An aspartate set in a loop marks the site on this target, a DUF551 domain-containing protein. Other acidic residues lie nearby, mixed with methionine, valine and leucine side chains. The binder is a nanobody, and each design mutates the running best and is compared with it. All structures and binding effects here are computed rather than measured, and may be mistaken.

Target sequence: MSKYDWSKVSEEANYVATDKDMVQVEFTEKPIICLNSGMWIDGTINGYHDYTHNDKLSDFKGDWKDSLEERPK

Starting nanobody: QWQLVESGGGLVQAGGSLRLSCTASGRIEILYRMGWYRQTAGNEREWVAFILYDGSSDYADSVKGRFTISRDNAKNTVYLQMNSLKPEDTAVYYCARLRRSGRGYLRADYWGQGTPVTVSS

Modelled complex:
Amino acid sequence: MSKYDWSKVSEEANYVATDKDMVQVEFTEKPIICLNSGMWIDGTINGYHDYTHNDKLSDFKGDWKDSLEERPK
Amino acid sequence: QWQLVESGGGLVQAGGSLRLSCTASGRIEILYRMGWYRQTAGNEREWVAFILYDGSSDYADSVKGRFTISRDNAKNTVYLQMNSLKPEDTAVYYCARLRRSGRGYLRADYWGQGTPVTVSS
């Protein structure tokens, strides 16, 4: 079962995750956990995407560190 | 459009306290990640504190132990309790909506009008 409703996610996003404060975040490239900030961040040296329309609470209810999902094919 | 509205500023003697509030006006806009900033004449705005939606917060060194940021999500309101005020705390105080970059930095992208605070010696 999908963690997110991908029909409401930006078309360019390939990944969705949920930060510790329950805010949903979209990424084009696979993010990594930053424990210090409690956030998912870009993991690539060339990553610069600011997809954060962080005005949305996530529907994901589990541990935020397990919240990452790649867009279904 | 909507606005961030600060209140609670005023004149207070050194050692005193004030509580600032920040709300959305015009339409319902949920305040997810918010910050307080302050500005003195001739200077750039200085970060004071931020608060995340779960209440996690952090402070500039100059205010740690004296200021407390808090939130009441049912009222969609963020507060700054300022205790043990010093003349150096005199400034216009702004609340701001924070957005993160992909690297996790928080940046203000929407500002209130500001509420003046004057701390007299």
């Amino acid at each position: 079962m999908s963690k997110y409703d991908w029909s409401k996610v930006s078309e360019e996003a390939n990944y969705v995750a949920t930060d510790k404060d329950m805010v949903q975040v979209e990424f084009t490239e696979k993010p990594i956990i930053c424990l210090n900030s409690g956030m998912w961040i870009d993991g690539t040296i060339n990553g610069y995407h600011d997809y954060t329309h962080n005005d949305k609470l996530s529907d994901f209810k589990g541990d935020w560190k397990d919240s990452l999902e790649e867009r279904p094919k | 459009q909507w606005q961030l509205v600060e209140s609670g500023g005023g004149l207070v003697q050194a050692g005193g306290s004030l509580r600032l509030s920040c709300t959305a006006s015009g339409r319902i806009e949920i305040l997810y990640r918010m910050g307080w900033y302050r500005q003195t004449a001739g200077n750039e705005r200085e970060w004071v504190a931020f608060i995340l939606y779960d209440g996690s917060s952090d402070y500039a060194d100059s205010v740690k132990g004296r200021f407390t940021i808090s939130r009441d999500n049912a009222k969609n309101t963020v507060y700054l309790q300022m205790n043990s005020l010093k003349p150096e705390d005199t400034a216009v105080y702004y609340c701001a909506r924070l957005r993160r970059s992909g690297r996790g930095y928080l940046r203000a992208d929407y500002w209130g009008q500001g509420t003046p605070v004057t701390v007299s010696s």

Numbering runs sequentially along each chain and follows no antibody scheme. At the start, the nanobody's CDR1 loop places Arg33 in salt bridges with target Asp19 and the loop aspartate, Asp21, while Tyr32 lies along target Asp55, Lys56 and Leu57. Binder Glu29 sits near the like-charged Asp55. In CDR2, Leu52, Tyr53 and Asp54 gather around target Asp21. From CDR3, Arg100 pairs with target Asp19, and Leu106 touches target Met39.

## Design 1: L52F

L52F replaces the CDR2 leucine that rests against target Asp21 and Met39. With this mutation, the predicted hold of the binder on the target tightens, and the design becomes the running best. Phe52 meets the same residues, so the gain probably comes from fit: a broad ring can cover more of a methionine side chain than leucine can.

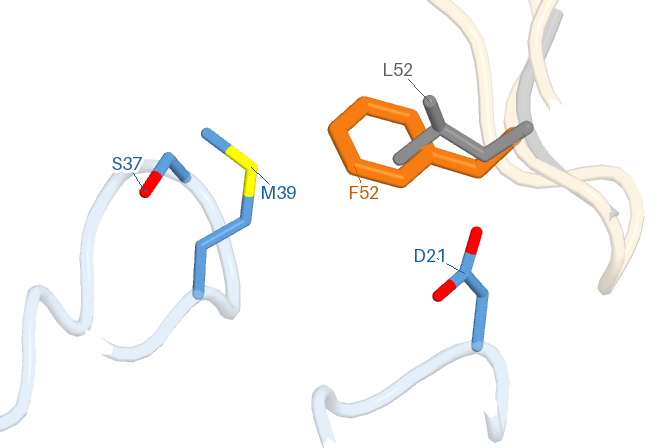
L52F, with the old side chain in gray, the new one in orange, and target Asp21, Ser37 and Met39 in blue. Only one of the repeated predictions is pictured each time, with dashes for its possible hydrogen bonds; some don't hold up in repeat predictions, and the text doesn't count them.

## Design 2: S101N

S101N lengthens a CDR3 serine that has no lasting contact with the target. What it does to predicted binding is leave it about as is, so Ser101 stays. Asn101 finds no stable partner either. Its neighbor Gly102 gains a backbone hydrogen bond with target Asp42, apparently too little to matter.

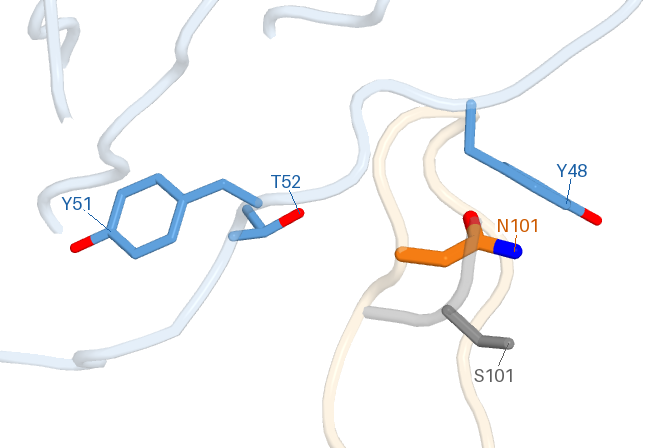
S101N beside target Tyr48, Tyr51 and Thr52.

## Design 3: Y53I

Y53I changes the CDR2 tyrosine that lies against target Asp21 and Leu57 and hydrogen-bonds to Asp21 through its backbone. The modelled variant may well bind far less tightly than the running best, and it is dropped. No reliable bound arrangement emerges. A short, branched side chain is plausibly a poor substitute for a flat ring here.

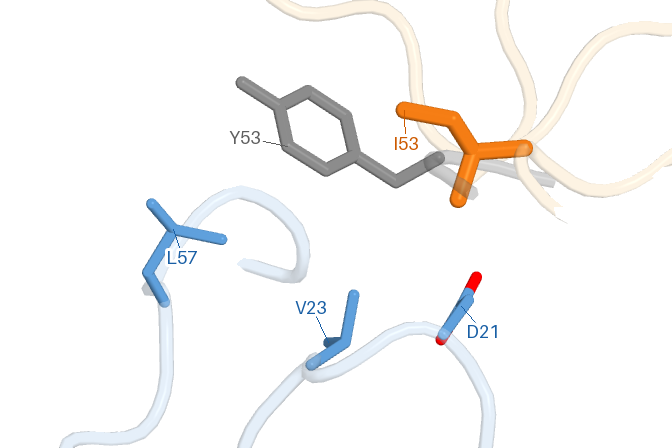
Y53I with target Asp21, Val23 and Leu57.

## Design 4: Y32L

Y32L trims the CDR1 tyrosine, which in the running best touches target Val23, Asp55, Lys56 and Leu57. The predicted effect on binding is favorable, and Leu32 joins Phe52 in the running best. Leucine keeps all these neighbors, and binder Arg33 picks up contact with target Met39. A smaller nonpolar side chain may settle more comfortably between the target's valine and leucine.

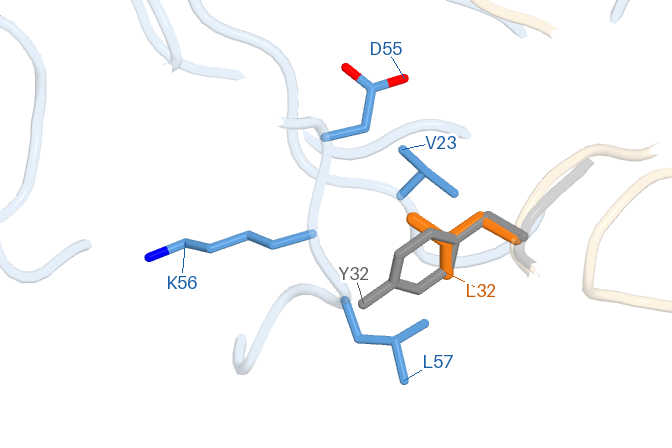
Y32L among target Val23, Asp55, Lys56 and Leu57.

## Design 5: D54R

D54R reverses the charge of the CDR2 aspartate that touches target Asp21. With D54R, the computed hold on the target loosens sharply, so Asp54 stays. The variant cannot be placed on the target with confidence, which leaves the cause open. Charge alone would favor arginine beside Asp21, but its bulk may disturb CDR2, or it may repel binder Arg33.

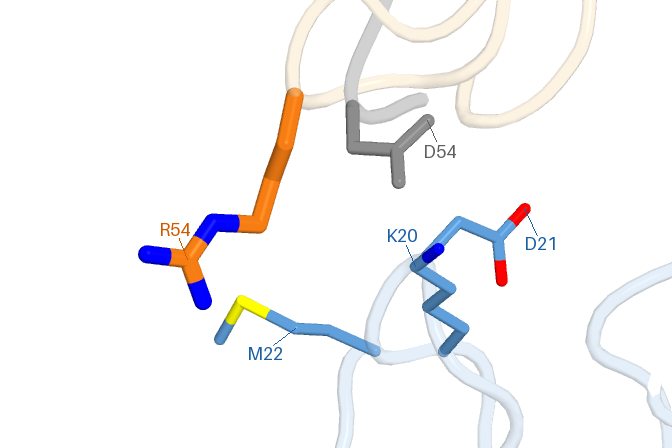
D54R near target Lys20, Asp21 and Met22.

## Design 6: L32W

L32W puts the largest side chain where binder Leu32 meets target Val23, Asp55, Lys56 and Leu57. What this does to predicted binding is weaken it greatly, and Leu32 is retained. There is no trustworthy model of the new contacts. Since leucine also outperforms tyrosine, the likely explanation is a space too tight for tryptophan.

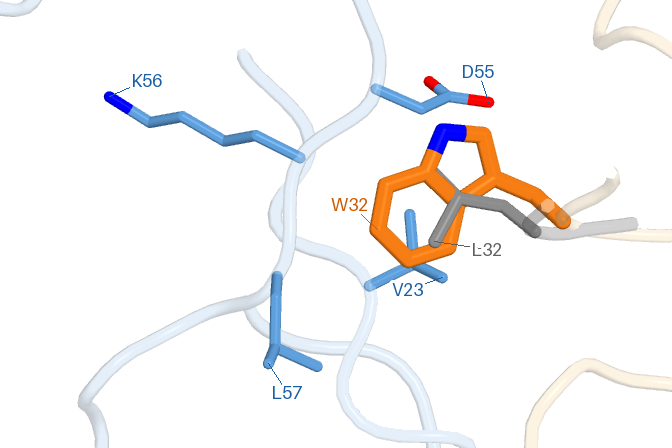
L32W with target Val23, Asp55, Lys56 and Leu57.

## Design 7: R33M

R33M removes the charge of the CDR1 arginine that forms salt bridges with target Asp19 and Asp21 and leans on Val23 and Met39. Taken alone, the variant is expected to bind far less tightly than the running best, and it is set aside. Its position on the target is unresolved. Methionine offers a long nonpolar chain but cannot pair with carboxylates, which suggests that the charge matters.

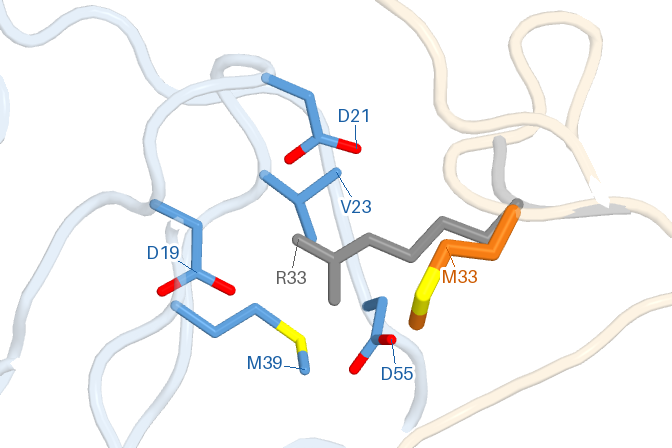
R33M laid onto the earlier design's pose, with target Asp19, Asp21, Val23, Met39 and Asp55.

## Design 8: S101N

S101N returns, now in a binder carrying Leu32 as well as Phe52, where Ser101 still has no regular partner on the target. The prediction is favorable, and Asn101 enters the running best.

Asn101 and binder Arg107 both now touch target Tyr51. Backbone hydrogen bonds form from binder Arg100 to target Thr52 and from binder Gly102 to target Asp42, while Arg33 gives up its Met39 contact. Asparagine seems to help seat CDR3 as a whole. Only Y32L separates this from design 2, so the value of a mutation may depend on another loop.

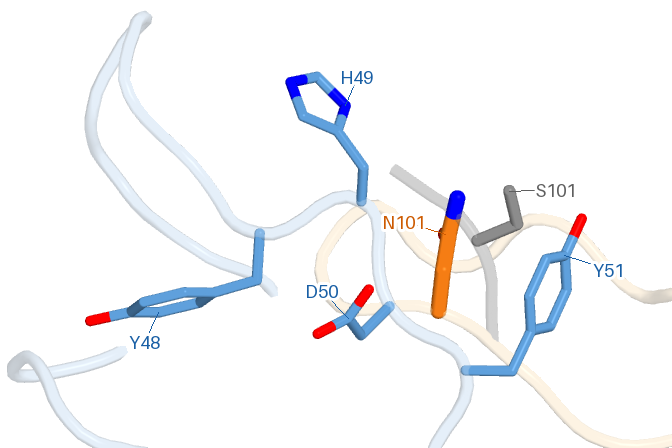
S101N alongside target Tyr48, His49, Asp50 and Tyr51.

## Design 9: R33Q

R33Q substitutes a neutral amide for the binder arginine that bridges target Asp19 and Asp21 and touches Val23. With R33Q, the predicted hold loosens drastically, and Arg33 stays. As with methionine, no dependable complex is found. Neither a nonpolar chain nor a neutral hydrogen-bond donor stands in for arginine, which points again to the salt bridges.

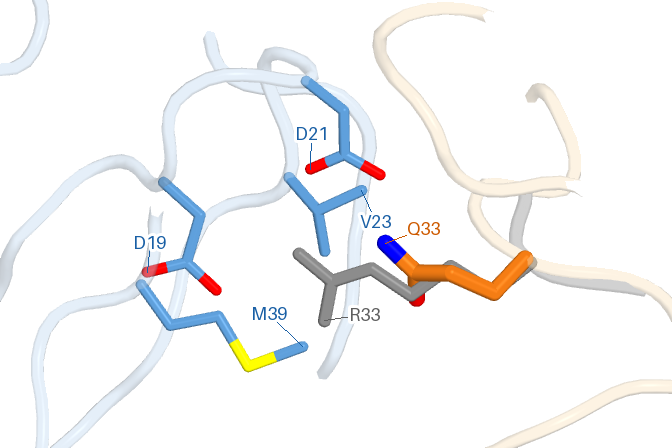
R33Q laid onto the earlier design's pose, with target Asp19, Asp21, Val23 and Met39.

## Design 10: L32V

L32V shortens the CDR1 leucine that spans target Val23, Asp55, Lys56 and Leu57. What it does to modelled binding is weaken it severely, so leucine remains. Val32 keeps Val23 and Leu57 but loses Asp55 and Lys56, and binder Arg100 loses its backbone bond to target Thr52. The position appears to have a narrow size window, with valine too short and the aromatics too bulky.

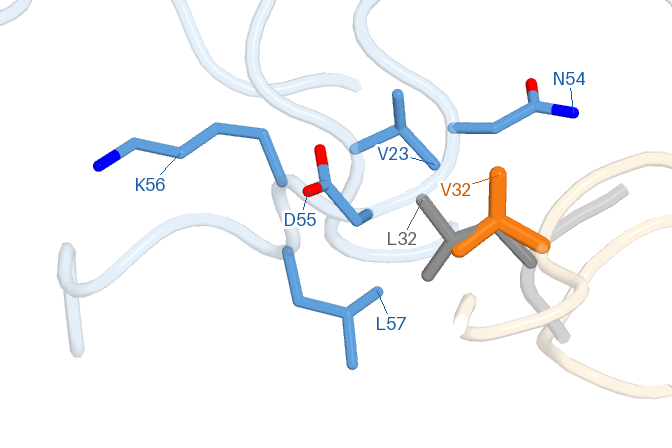
L32V among target Val23, Asn54, Asp55, Lys56 and Leu57.

## Design 11: Y53H

Y53H puts a smaller, more polar ring in place of binder Tyr53, which now touches target Met22 as well as Asp21 and Leu57. By prediction, the variant may well bind less tightly than the running best, and it is not kept. His53 retains the backbone bond to Asp21, adds a bond to that residue's backbone and still reaches Leu57. However, it misses Met22, and CDR3 loses its contacts with target Tyr51 and Thr52. The added hydrogen bond apparently does not repay the lost packing.

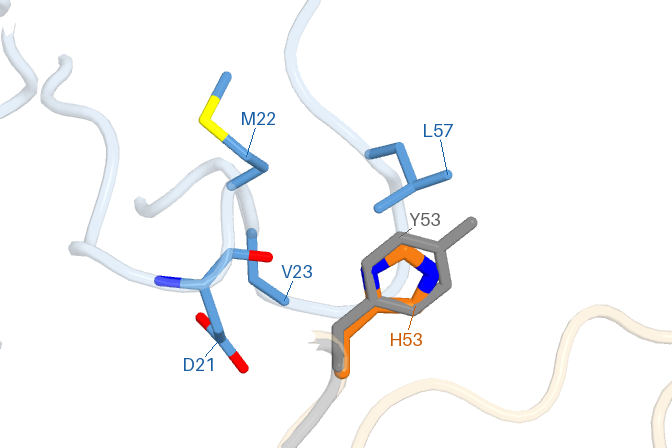
Y53H with target Asp21, Met22, Val23 and Leu57.

## Design 12: R100V

R100V changes the CDR3 arginine that pairs with target Asp19, lies across Val25 and Met39, and hydrogen-bonds to the backbones of Trp40 and Thr52. The computed effect is unfavorable, and Arg100 stays. Valine retains only Met39, while binder Asn101 and Arg107 leave target Tyr51. It presumably lacks both the reach and the charge that this position uses.

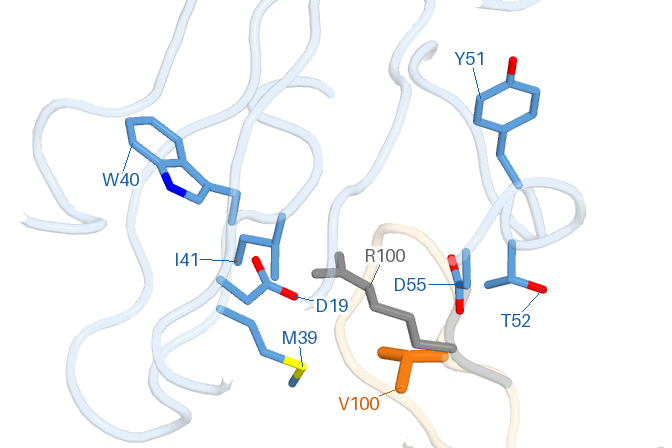
R100V with target Asp19, Met39, Trp40, Ile41, Tyr51, Thr52 and Asp55.

## Design 13: R103N

R103N replaces a CDR3 arginine that hydrogen-bonds to the backbone of target Ile45. With R103N, the predicted hold is essentially unchanged, and the running best keeps Arg103. Asn103 nestles against target Gly43 and Ile45 and makes a backbone bond with Thr44. One set of loop contacts seems to replace another, with no evident need for a positive charge.

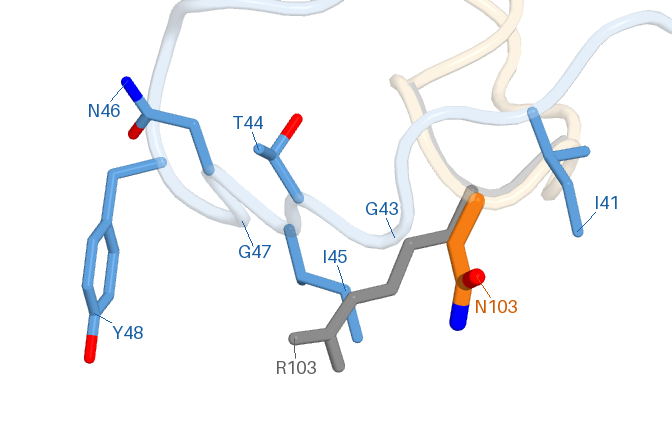
R103N beside target Ile41, Gly43, Thr44, Ile45, Asn46, Gly47 and Tyr48.

## Design 14: G102D

G102D adds an acidic side chain to the CDR3 glycine whose backbone bonds with that of target Asp42. What it does to expected binding is leave it much as it is, so Gly102 remains. Asp102 only grazes target Tyr48 and His49, and the CDR3 contacts with target Tyr51 and Thr52 disappear. The contacts do not explain why these losses cost so little.

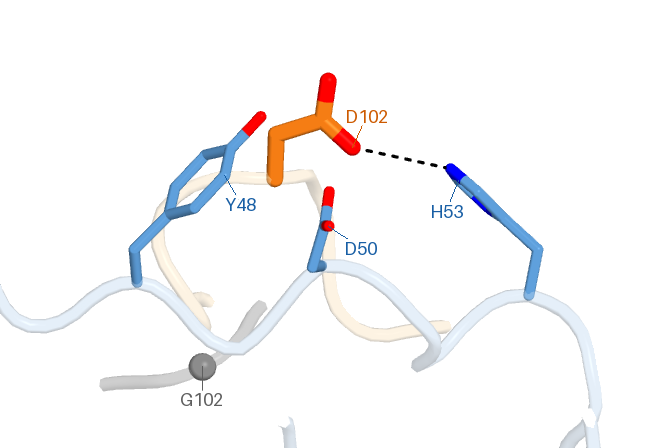
G102D with the old binder laid onto the new pose, near target Tyr48, Asp50 and His53.

## Design 15: R100F

R100F puts an aromatic ring where binder Arg100 engages target Asp19, Val25, Met39, Trp40 and Thr52. Taken alone, the variant is predicted to bind less tightly than the running best, and it is dropped. Phe100 finds nonpolar partners in target Phe27, Met39 and Ile41, and binder Arg33 gains packing against Asp19 and Met39. But the polar bonds of position 100 are gone, as are the contacts of Asn101 and Arg107 with target Tyr51. Together with valine, this suggests that hydrophobic packing cannot replace arginine's polar interactions.

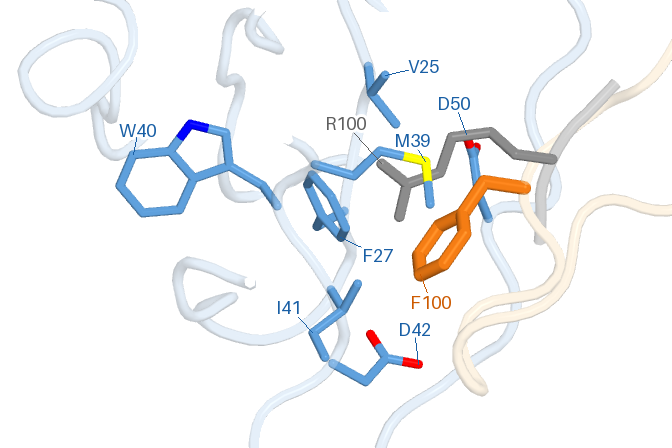
R100F among target Val25, Phe27, Met39, Trp40, Ile41, Asp42 and Asp50.

## Design 16: Y53N

Y53N removes the CDR2 ring that covers target Asp21, Met22 and Leu57. The predicted effect is strongly unfavorable, and Tyr53 stays. Asn53 hydrogen-bonds to Asp21 just as histidine does, but reaches neither Met22 nor Leu57, and binder Asn101 loses target Tyr51. Tyrosine leads, histidine follows, and isoleucine and asparagine fall far behind, an order that suggests a need for a large aromatic surface.

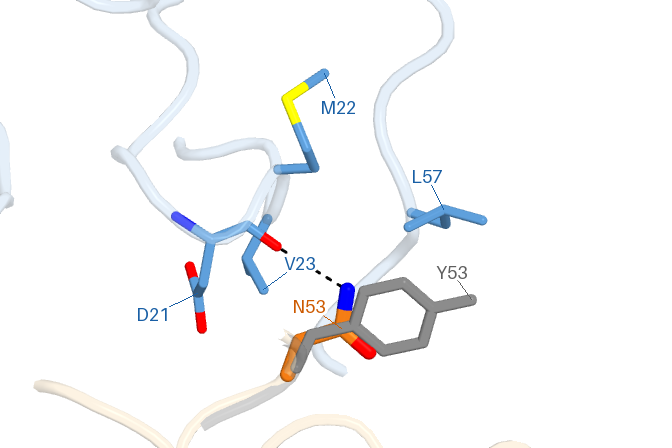
Y53N near target Asp21, Met22, Val23 and Leu57.

## Design 17: R107L

R107L exchanges the CDR3 arginine resting on target Tyr51 for a shorter, nonpolar residue. With R107L, the modelled hold on the target loosens, and Arg107 is retained. Leu107 makes no persistent contact, binder Asn101 also leaves Tyr51, and Arg100 loses its backbone bond to target Thr52. Arginine associates readily with aromatic rings, and that pairing may help steady the loop.

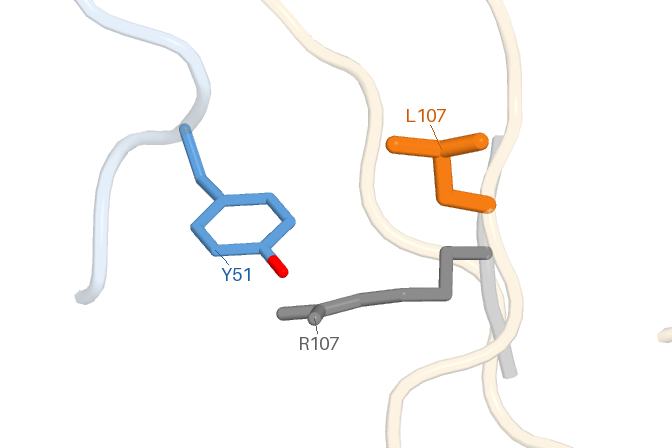
R107L beside target Tyr51.

## What the target wants

The best design overall is design 8, which carries L52F+Y32L+S101N. It is predicted to bind far better than the start, with moderate confidence in the modelled interface.

Final nanobody: QWQLVESGGGLVQAGGSLRLSCTASGRIEILLRMGWYRQTAGNEREWVAFIFYDGSSDYADSVKGRFTISRDNAKNTVYLQMNSLKPEDTAVYYCARLRRNGRGYLRADYWGQGTPVTVSS

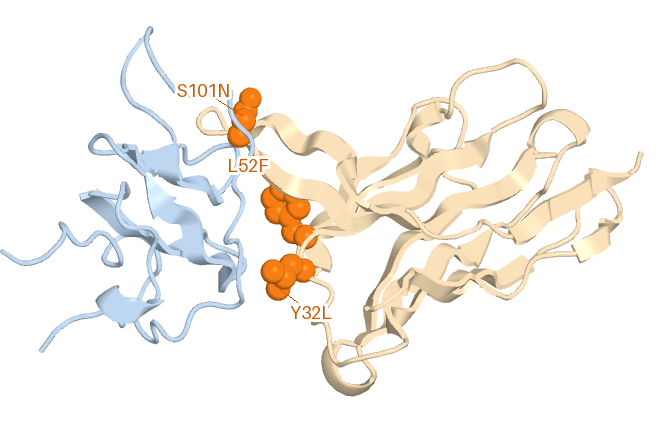
The whole final complex, with the target in pale blue, the binder in pale orange, and the side chains changed by L52F+Y32L+S101N as orange spheres.

The predictions favor a binder that answers the target's aspartates with well-placed arginines. Binder Arg33 pairs with target Asp19 and Asp21, and Arg100 adds a salt bridge to Asp19. Neutral replacements are costly at position 100 and far more so at 33.

Around these charges, the predictions favor closely fitted packing: leucine at binder position 32 against target Val23 and Leu57, phenylalanine at 52 against Met39, and tyrosine at 53 across Asp21, Met22 and Leu57. In CDR3, they favor Arg107 and, with Leu32 present, Asn101, both against target Tyr51. Binder positions 102 and 103 tolerate the substitutions tried.

The changes to avoid, by the same predictions, are removing either salt-bridging arginine, making position 32 bulkier or shorter than leucine, shrinking or removing the ring at 53, putting leucine at 107, and replacing Asp54 with arginine, however inviting the nearby negative charge looks.